Student: The target is a phosphopantetheine-binding protein from Ruegeria, possibly just one domain: MEKRPTLETIRKDVLSFLDDVPDDHENLLDYGLNSIEFMTLVARWEAKGIRADFNSLARNPTMGAILSVLGDQLAAAGDLIDG

The starting nanobody is: QVQLVESGGGLVQTGGSLRLSCAASGRTSGIDAFGWFRQAPGKEREFVSSIDTSRGKTFYANSVKGRFTISRDNAKNTVYLQMNSLKAEDTAVYYCAAVEIYLDDDGERVMQFYWGQGTQVTVSS

Structure prediction before any mutation:
């Protein structure tokens, strides 16, 4: 398997599009994440085998929501494939 | 409500070209960006290209950079993907996507994704 994403790599992926570091509850759109970058992030995670619900994350675009949804998925798999 | 209809797919030989179209209709004034994605049999959906509606800034996946060009006709709410130098690995169903930004009940900016039905592109040697 390719190297699995960790919560740290997921956080870094999101932060790579931002100038500032928002608190985990703050709206990423207010911090400069645009729709294209969000599409890119979700597609990138899906390519690594993460099942991301585009609309669920899109309706609550916060770092906390992303880490919670993807973290639960990674934990439930008990070390799912990198992806 | 936004509807997306793709067209222009088909069978083409390696090295050939195709131009995909995506016509957007409905309430299109809130659309922030358009994108193209593709999905090959047995593979996950992957990003191909995108264009924002404000400045026309474009992005490309590395696998298509230099061969594919995304463009937009603002007057017709139509997005195009010019695909040149096609390879067998480009075979996939190509999906148009659009993202609307709106305010939710709490006044927070959020996104809504819209997807087309897909158009098949087959590249044969």
């Amino acid at each position: 398997m390719e190297k699995r994403p960790t919560l740290e790599t997921i956080r870094k992926d999101v932060l790579s599009f931002l100038d500032d570091v928002p608190d985990d509850h703050e709206n990423l759109l207010d911090y400069g994440l645009n729709s294209i970058e969000f599409m890119t992030l979700v597609a990138r995670w899906e390519a690594k085998g993460i099942r991301a619900d585009f609309n669920s994350l899109a309706r609550n675009p916060t770092m906390g929501a992303i880490l919670s949804v993807l973290g639960d998925q990674l934990a439930a798999a008990g070390d799912l494939i990198d992806g | 409500q936004v509807q997306l209809v793709e067209s222009g797919g088909g069978l083409v030989q390696t090295g050939g070209s195709l131009r995909l179209s995506c016509a957007a209709s409905g309430r299109t004034s809130g659309i922030d960006a358009f994108g193209w994605f593709r999905q090959a049999p047995g593979k996950e959906r992957e990003f191909v290209s995108s264009i924002d509606t404000s400045r026309g800034k474009t992005f490309y996946a590395n696998s298509v950079k230099g061969r594919f060009t995304i463009s937009r006709d603002n007057a017709k709410n139509t997005v195009y993907l010019q695909m040149n130098s096609l390879k067998a690995e480009d075979t996939a169903v190509y999906y148009c996507a659009a993202v609307e930004i709106y305010l939710d009940d709490d006044g927070e900016r959020v996104m809504q994704f819209y997807w087309g039905q897909g158009t098949q592109v087959t590249v044969s040697s």

How does it sit?

Tutor: Numbering each chain sequentially, the binder's CDR3 makes most of the contacts. Its Met111 and Phe113 lie against a largely nonpolar target patch including Leu29, Phe38, Met39 and Ala58, while its Arg109 forms a salt bridge with the target's Asp30. CDR2 covers the target's Ile36. All structures and outcomes here are computed predictions, with no measured affinities behind them.

Student: Each variant modifies the best binder so far, the parent. What about Gly35Ile, Phe59Leu and Tyr102Phe?

Tutor: Gly35 grazes the target's Met39, Phe59 rests on its Ile36, and Tyr102 hydrogen-bonds to its Arg59. The variant scores above the start and becomes the parent. Ile35 brushes Ile36 and Met39, Leu59 only skims Ile36, and Phe102 lies against Arg59. Added nonpolar surface may help, but no single swap can take the credit.

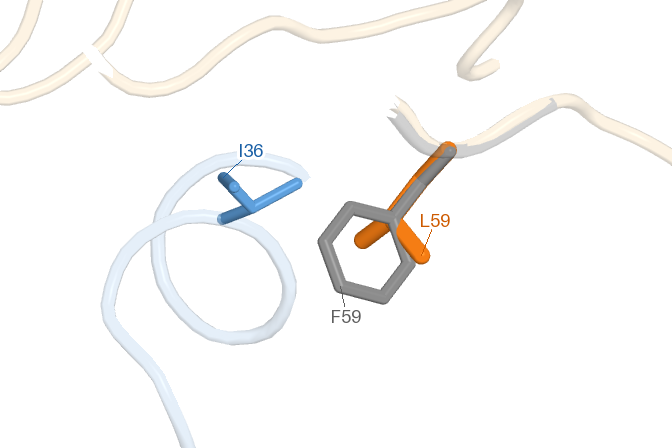
Phe59Leu beside target Ile36, with the old binder laid onto the new pose, the old side chain gray, the new orange and target residues blue. These views use one predicted model apiece and draw its polar contacts as dashes; the text counts only contacts that most of the models share.

Student: And Ala98Tyr, Gln112Thr and Phe113Trp?

Tutor: Ala98 skims the target's Met39, Gln112 hydrogen-bonds to its Asn55 and Arg59, and Phe113 contacts its Phe38, Met39, Val42, Asn55 and Ala58. This scores far below the parent. Tyr98 finds no lasting partner, Thr112 keeps only Arg59, and Trp113 only Phe38 and Met39. Losing the hold around Asn55 may contribute.

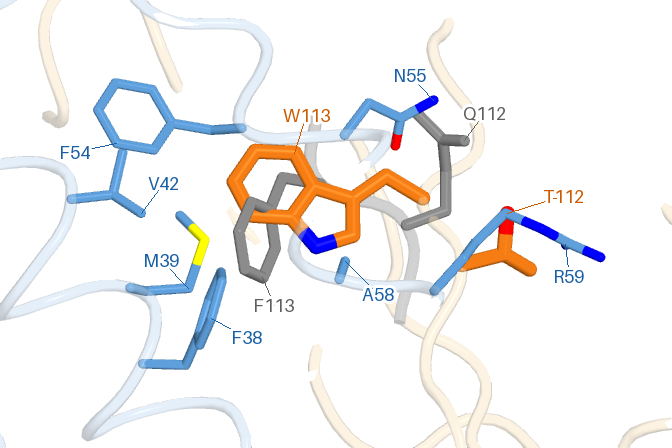
Phe113Trp and Gln112Thr with target Phe38, Met39, Asn55 and Arg59.

Student: What about Ile101Glu, Phe102Val and Glu108Asp?

Tutor: Ile101 touches the target's Ser35 and Phe102 its Arg59; Glu108 hydrogen-bonds to its Asn27, near the like-charged Asp30. The set is predicted to be harmful. Glu101 meets Leu29 instead, while Val102 and Asp108 hardly reach their partners, probably being too short.

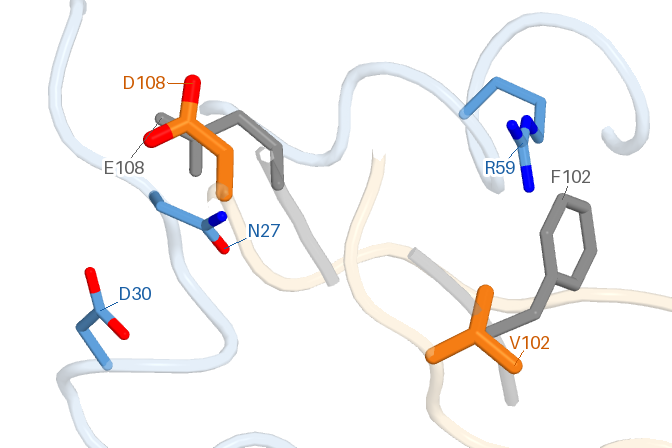
Glu108Asp and Phe102Val near target Asn27, Asp30 and Arg59.

Student: Suppose we take Ile35Val, Val110Asp and Tyr114Asn.

Tutor: Ile35 brushes the target's Ile36 and Met39, Val110 leans on its Arg59, and Tyr114 grazes Met39. Together the swaps are predicted to be very harmful. Val35 settles against Met39, but Asn114 loses touch and Asp110 forms no salt bridge with Arg59. Position 110 may prefer nonpolar contact with the arginine's carbon chain.

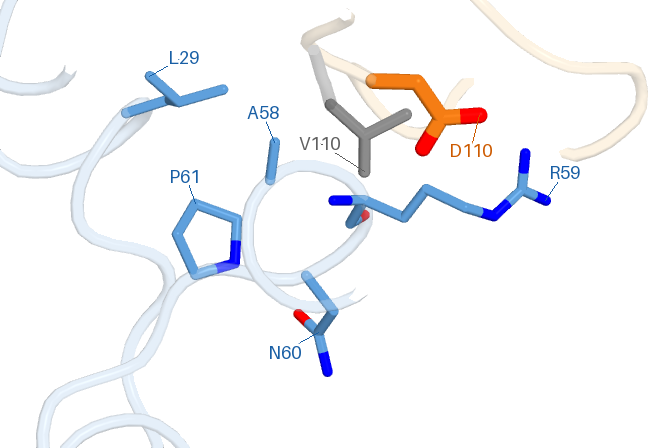
Val110Asp near target Ala58 and Arg59.

Student: How about Glu108Asn, Arg109Val and Phe113Tyr?

Tutor: Glu108 and Arg109 both bond to the target's Asn27, Arg109 also holds its Leu29 and Asp30, and Phe113 occupies the nonpolar patch. The result scores far below the parent, and the binder cannot be placed reliably. Valine cannot form the salt bridge and tyrosine brings a hydroxyl to a greasy surface; either might matter.

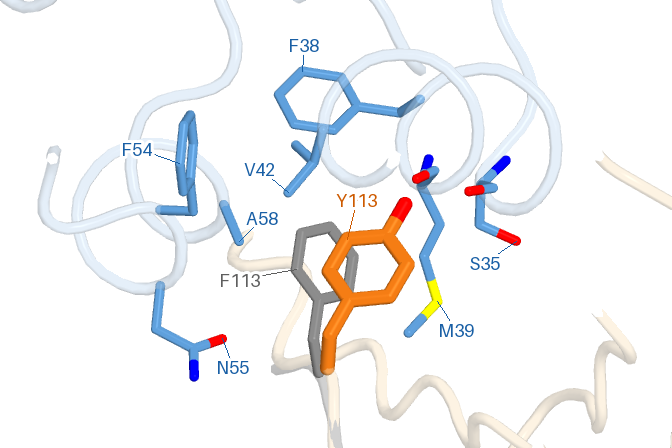
Phe113Tyr laid onto the parent's pose, near target Phe38, Met39 and Val42.

Student: What does Val110Thr do alone?

Tutor: Val110 rests against the target's Arg59, and threonine exchanges one methyl for a hydroxyl. That is predicted to be very harmful. Thr110 keeps the contact and even hydrogen-bonds to the backbone of target Ala58 and Arg59, so the local contacts don't explain the drop. Perhaps the new bonds fail to repay the cost of pulling the hydroxyl from water.

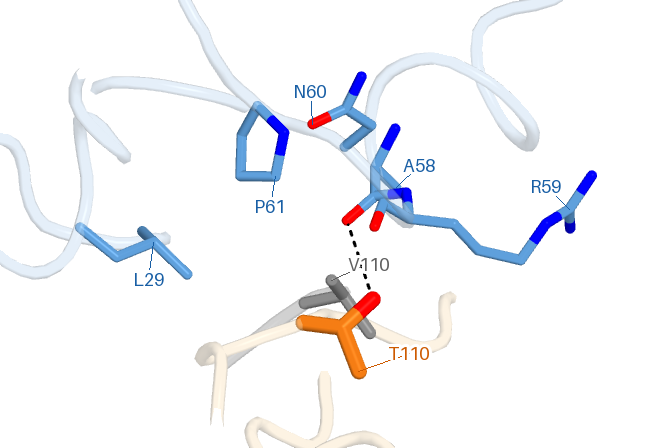
Val110Thr beside target Ala58 and Arg59.

Student: And Ser50Val, Phe102Tyr and Phe113Leu?

Tutor: Ser50 touches the target's Ile36, Phe102 its Arg59, and Phe113 spans the patch from Phe38 to Ala58. This variant scores below the parent. The binder shifts: Val50 retains Ile36, Tyr102 comes away, and Leu113 meets only Phe54. Leucine may cover the patch less well than a flat ring.

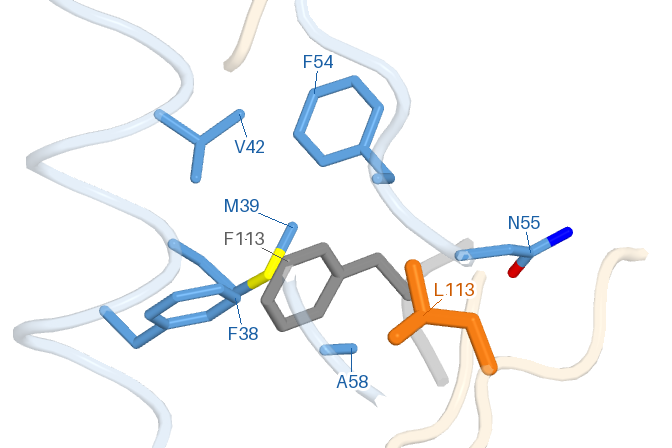
Phe113Leu among target Phe38, Met39, Val42 and Phe54.

Student: What about Leu59Ile?

Tutor: The binder's Leu59 only skims the target's Ile36. The swap is predicted to be harmless, though no improvement, so the parent stays. Ile59 has no persistent contact, suggesting that the light touch contributes little.

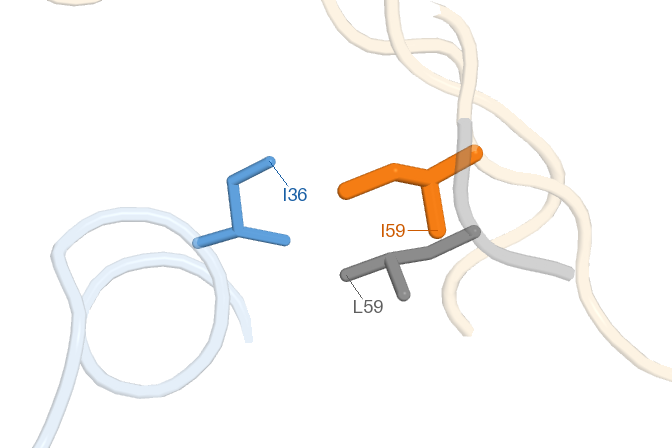
Leu59Ile near target Ile36.

Student: And Ser50Pro?

Tutor: Ser50, in CDR2, sits against the target's Ile36. The variant scores about level with the parent and is not kept. Pro50 also meets Ile36, so the serine hydroxyl seems dispensable.

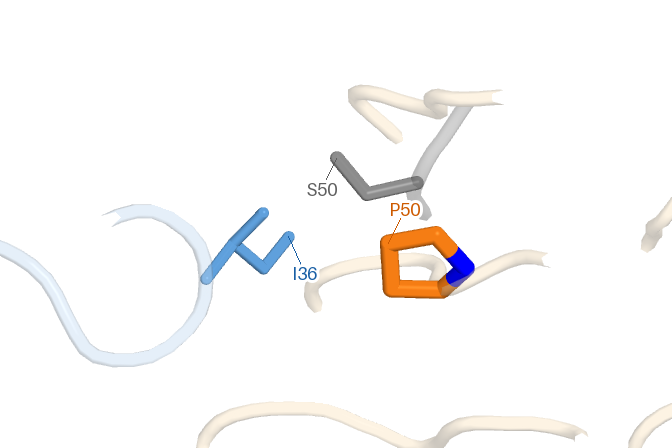
Ser50Pro beside target Ile36.

Student: Take Ser50Trp, Met111Tyr and Tyr114Leu together.

Tutor: Ser50 contacts the target's Ile36 and Tyr114 grazes its Met39. Met111 nestles among target Leu29, Ser35, Phe38, Ala58 and Pro61, its backbone bonding to Ala58 and Arg59. The prediction is severe harm, with no trustworthy arrangement of the complex. Either new ring could crowd the interface.

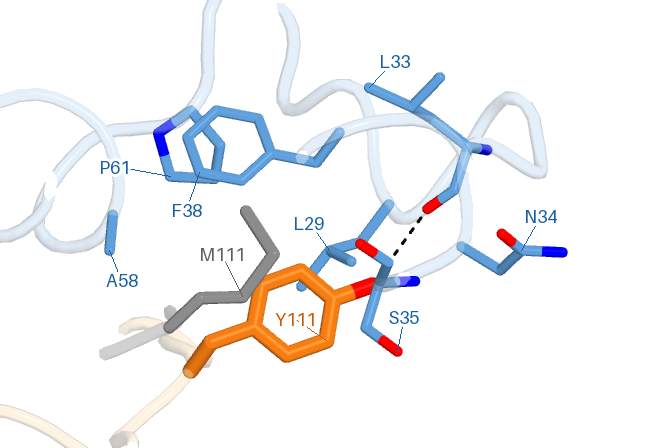
Met111Tyr among target Leu29, Ser35, Phe38, Ala58 and Pro61.

Student: What happens with Phe102Arg?

Tutor: The Phe102 ring lies against the target's Arg59. Replacing it is predicted to be harmful. Arg102 makes no lasting contact, plausibly because a favorable pairing of ring and cation gives way to two positive charges.

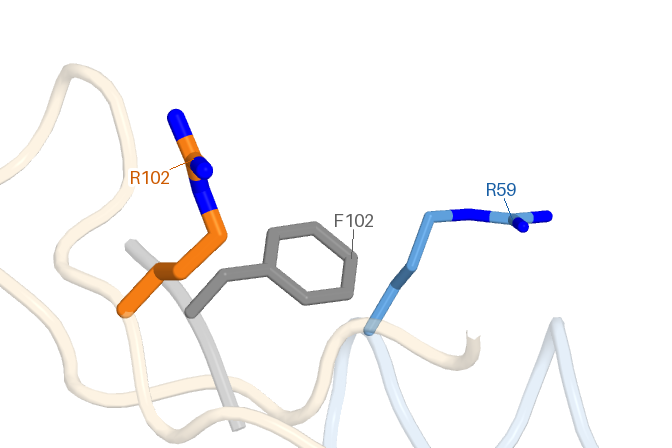
Phe102Arg near target Arg59.

Student: And Val99Ile?

Tutor: Val99 touches the target's Ser35. The extra carbon is predicted to be harmless, and the parent is unchanged. Ile99 also reaches Ile36 and Met39, so there seems to be room, but more contact brings no clear benefit.

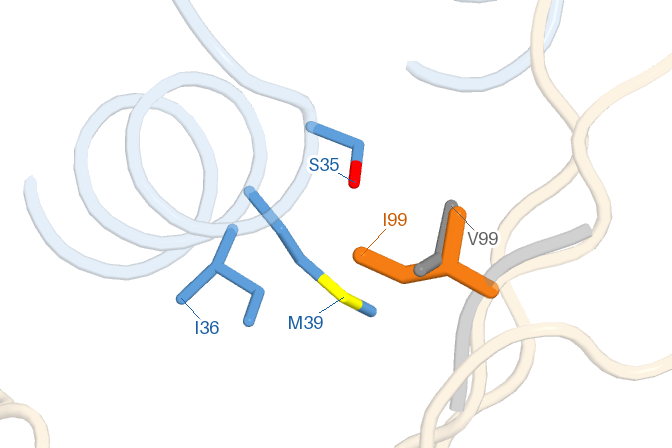
Val99Ile beside target Ser35, Ile36 and Met39.

Student: How do Ile35Gly, Val110Leu and Phe113Asn fare?

Tutor: Ile35 brushes the target's Ile36 and Met39, Val110 meets its Arg59, and Phe113 covers the nonpolar patch. They score far below the parent, leaving the binder's position uncertain. Small, polar asparagine seems a poor cover for that patch, though the other swaps may share the blame.

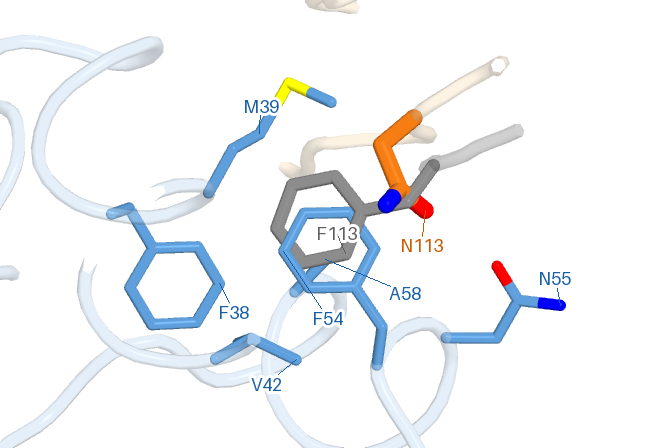
Phe113Asn near target Phe38, Met39, Val42 and Ala58.

Student: What about Ser50Gly?

Tutor: This removes the side chain through which Ser50 meets the target's Ile36. It scores roughly even with the parent, which stays. Gly50 hardly reaches Ile36, suggesting that this contact carries little weight.

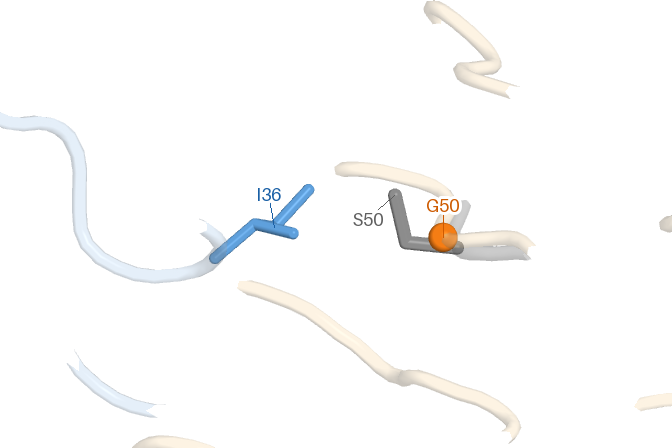
Ser50Gly near target Ile36.

Student: And Ile35Val by itself?

Tutor: The binder's Ile35 lightly touches the target's Ile36 and Met39. Trimming it is predicted to be harmless, with no gain to carry forward. Val35 keeps both light contacts, so the earlier drop involving this swap probably owes more to Val110Asp or Tyr114Asn.

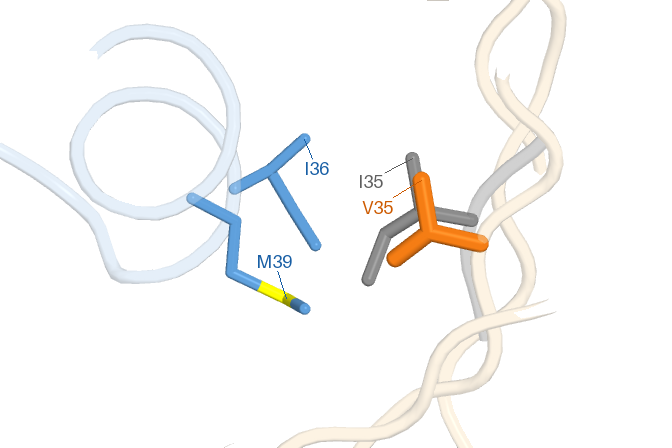
Ile35Val near target Ile36 and Met39.

Student: Consider Leu59Trp, Phe102Glu and Glu108Thr.

Tutor: Leu59 skims the target's Ile36, Phe102 lies on its Arg59, and Glu108 bonds to its Asn27. The combination is predicted to be strongly harmful. Trp59 gains firmer contact with Ile36 and Glu102 forms a salt bridge with Arg59, but Thr108 nearly loses Asn27. An exposed salt bridge may be poor compensation for the lost ring and hydrogen bond.

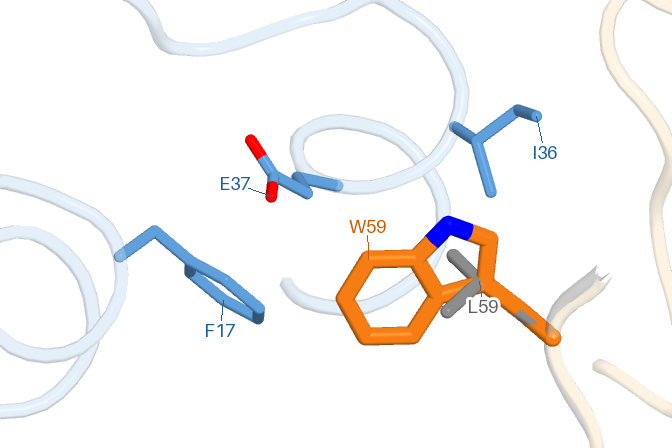
Leu59Trp near target Phe17, Ile36 and Glu37, with the old binder laid onto the new pose.

Student: What about Ile35Phe, Phe102Ala and Arg109His?

Tutor: Ile35 brushes the target's Ile36 and Met39, Phe102 meets its Arg59, and Arg109 holds its Asn27, Leu29 and Asp30. The variant scores below the parent. The binder moves, and Phe35 presses closer to both partners, but Ala102 loses Arg59 and His109 has only a hydrogen bond to Asp30 in place of the salt bridge. Those losses may outweigh the gain.

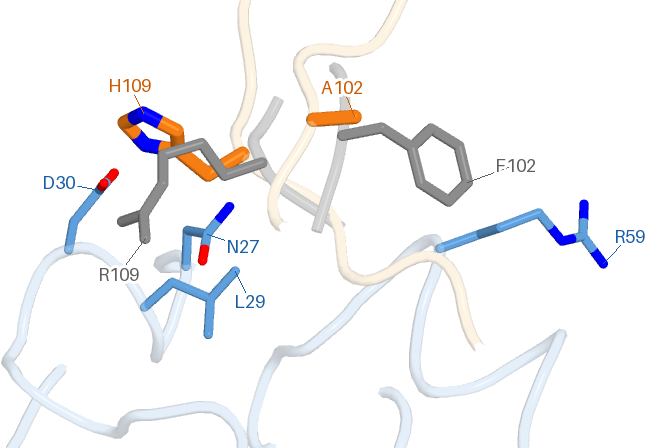
Arg109His and Phe102Ala with target Asn27, Leu29, Asp30 and Arg59.

Student: And Met111Tyr alone?

Tutor: Met111 fills the space between the target's Leu29, Ser35, Phe38, Ala58 and Pro61. This swap scores far below the parent and yields no dependable placement. Flexible methionine probably fits where a rigid, hydroxyl-bearing ring cannot, which could also account for the earlier variant containing this swap.

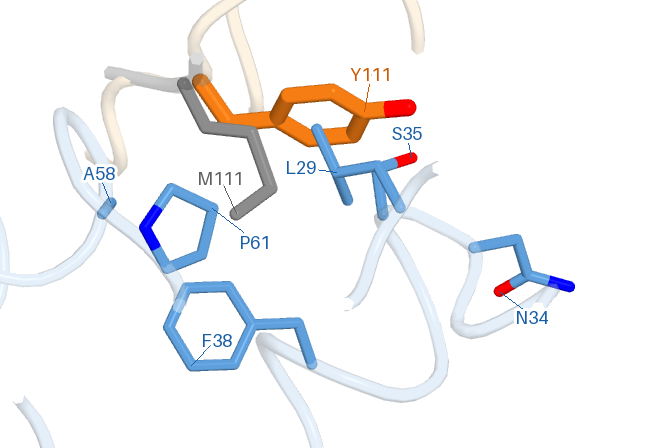
Met111Tyr surrounded by target Leu29, Ser35, Phe38, Ala58 and Pro61.

Student: What does Ala33Ser do?

Tutor: Ala33, in CDR1, just grazes the target's Ile36. The swap is predicted to be helpful and is kept. Ser33 has no lasting target contact, but the binder's Phe113 now also rests against target Phe54 and Asn55. Any benefit is presumably indirect. The salt bridge from binder Glu44 to target Lys48 disappears, as in many lower-scoring variants, so its loss is a poor explanation for their drops.

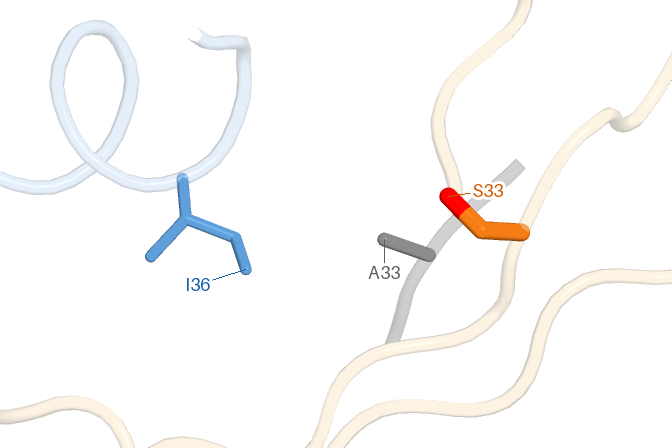
Ala33Ser near target Ile36.

Student: Which design comes out best overall?

Tutor: That one, carrying Ala33Ser, Gly35Ile, Phe59Leu and Tyr102Phe. It scores far above the start, although its predicted interface is only moderately confident. Its sequence is: QVQLVESGGGLVQTGGSLRLSCAASGRTSGIDSFIWFRQAPGKEREFVSSIDTSRGKTLYANSVKGRFTISRDNAKNTVYLQMNSLKAEDTAVYYCAAVEIFLDDDGERVMQFYWGQGTQVTVSS

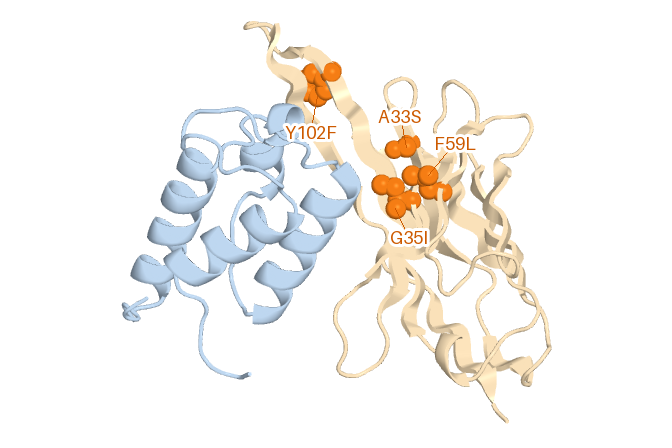
The whole final complex, target pale blue and binder pale orange, with side chains that differ from the start as orange spheres.

Student: So what does this target want from a binder?

Tutor: The predictions favor a CDR3 that closely fits its nonpolar patch. Single swaps support flexible Met111 between target Leu29, Phe38 and Ala58, and nonpolar Val110 and aromatic Phe102 against target Arg59. They argue against tyrosine at 111, threonine at 110 and positive charge at 102.

Combined swaps suggest, less firmly, keeping Phe113 over target Phe38, Met39 and Val42, Arg109 paired with target Asp30, and Glu108 and Gln112 long enough to bond to target Asn27 and Asn55, respectively.

Around target Ile36, the predictions favor serine at binder position 33 and tolerate small residues at 50 and similar branched, nonpolar ones at 35, 59 and 99. Avoid giving up the nonpolar fit for an extra hydrogen bond or salt bridge, since variants that gain one can still score far below their parent.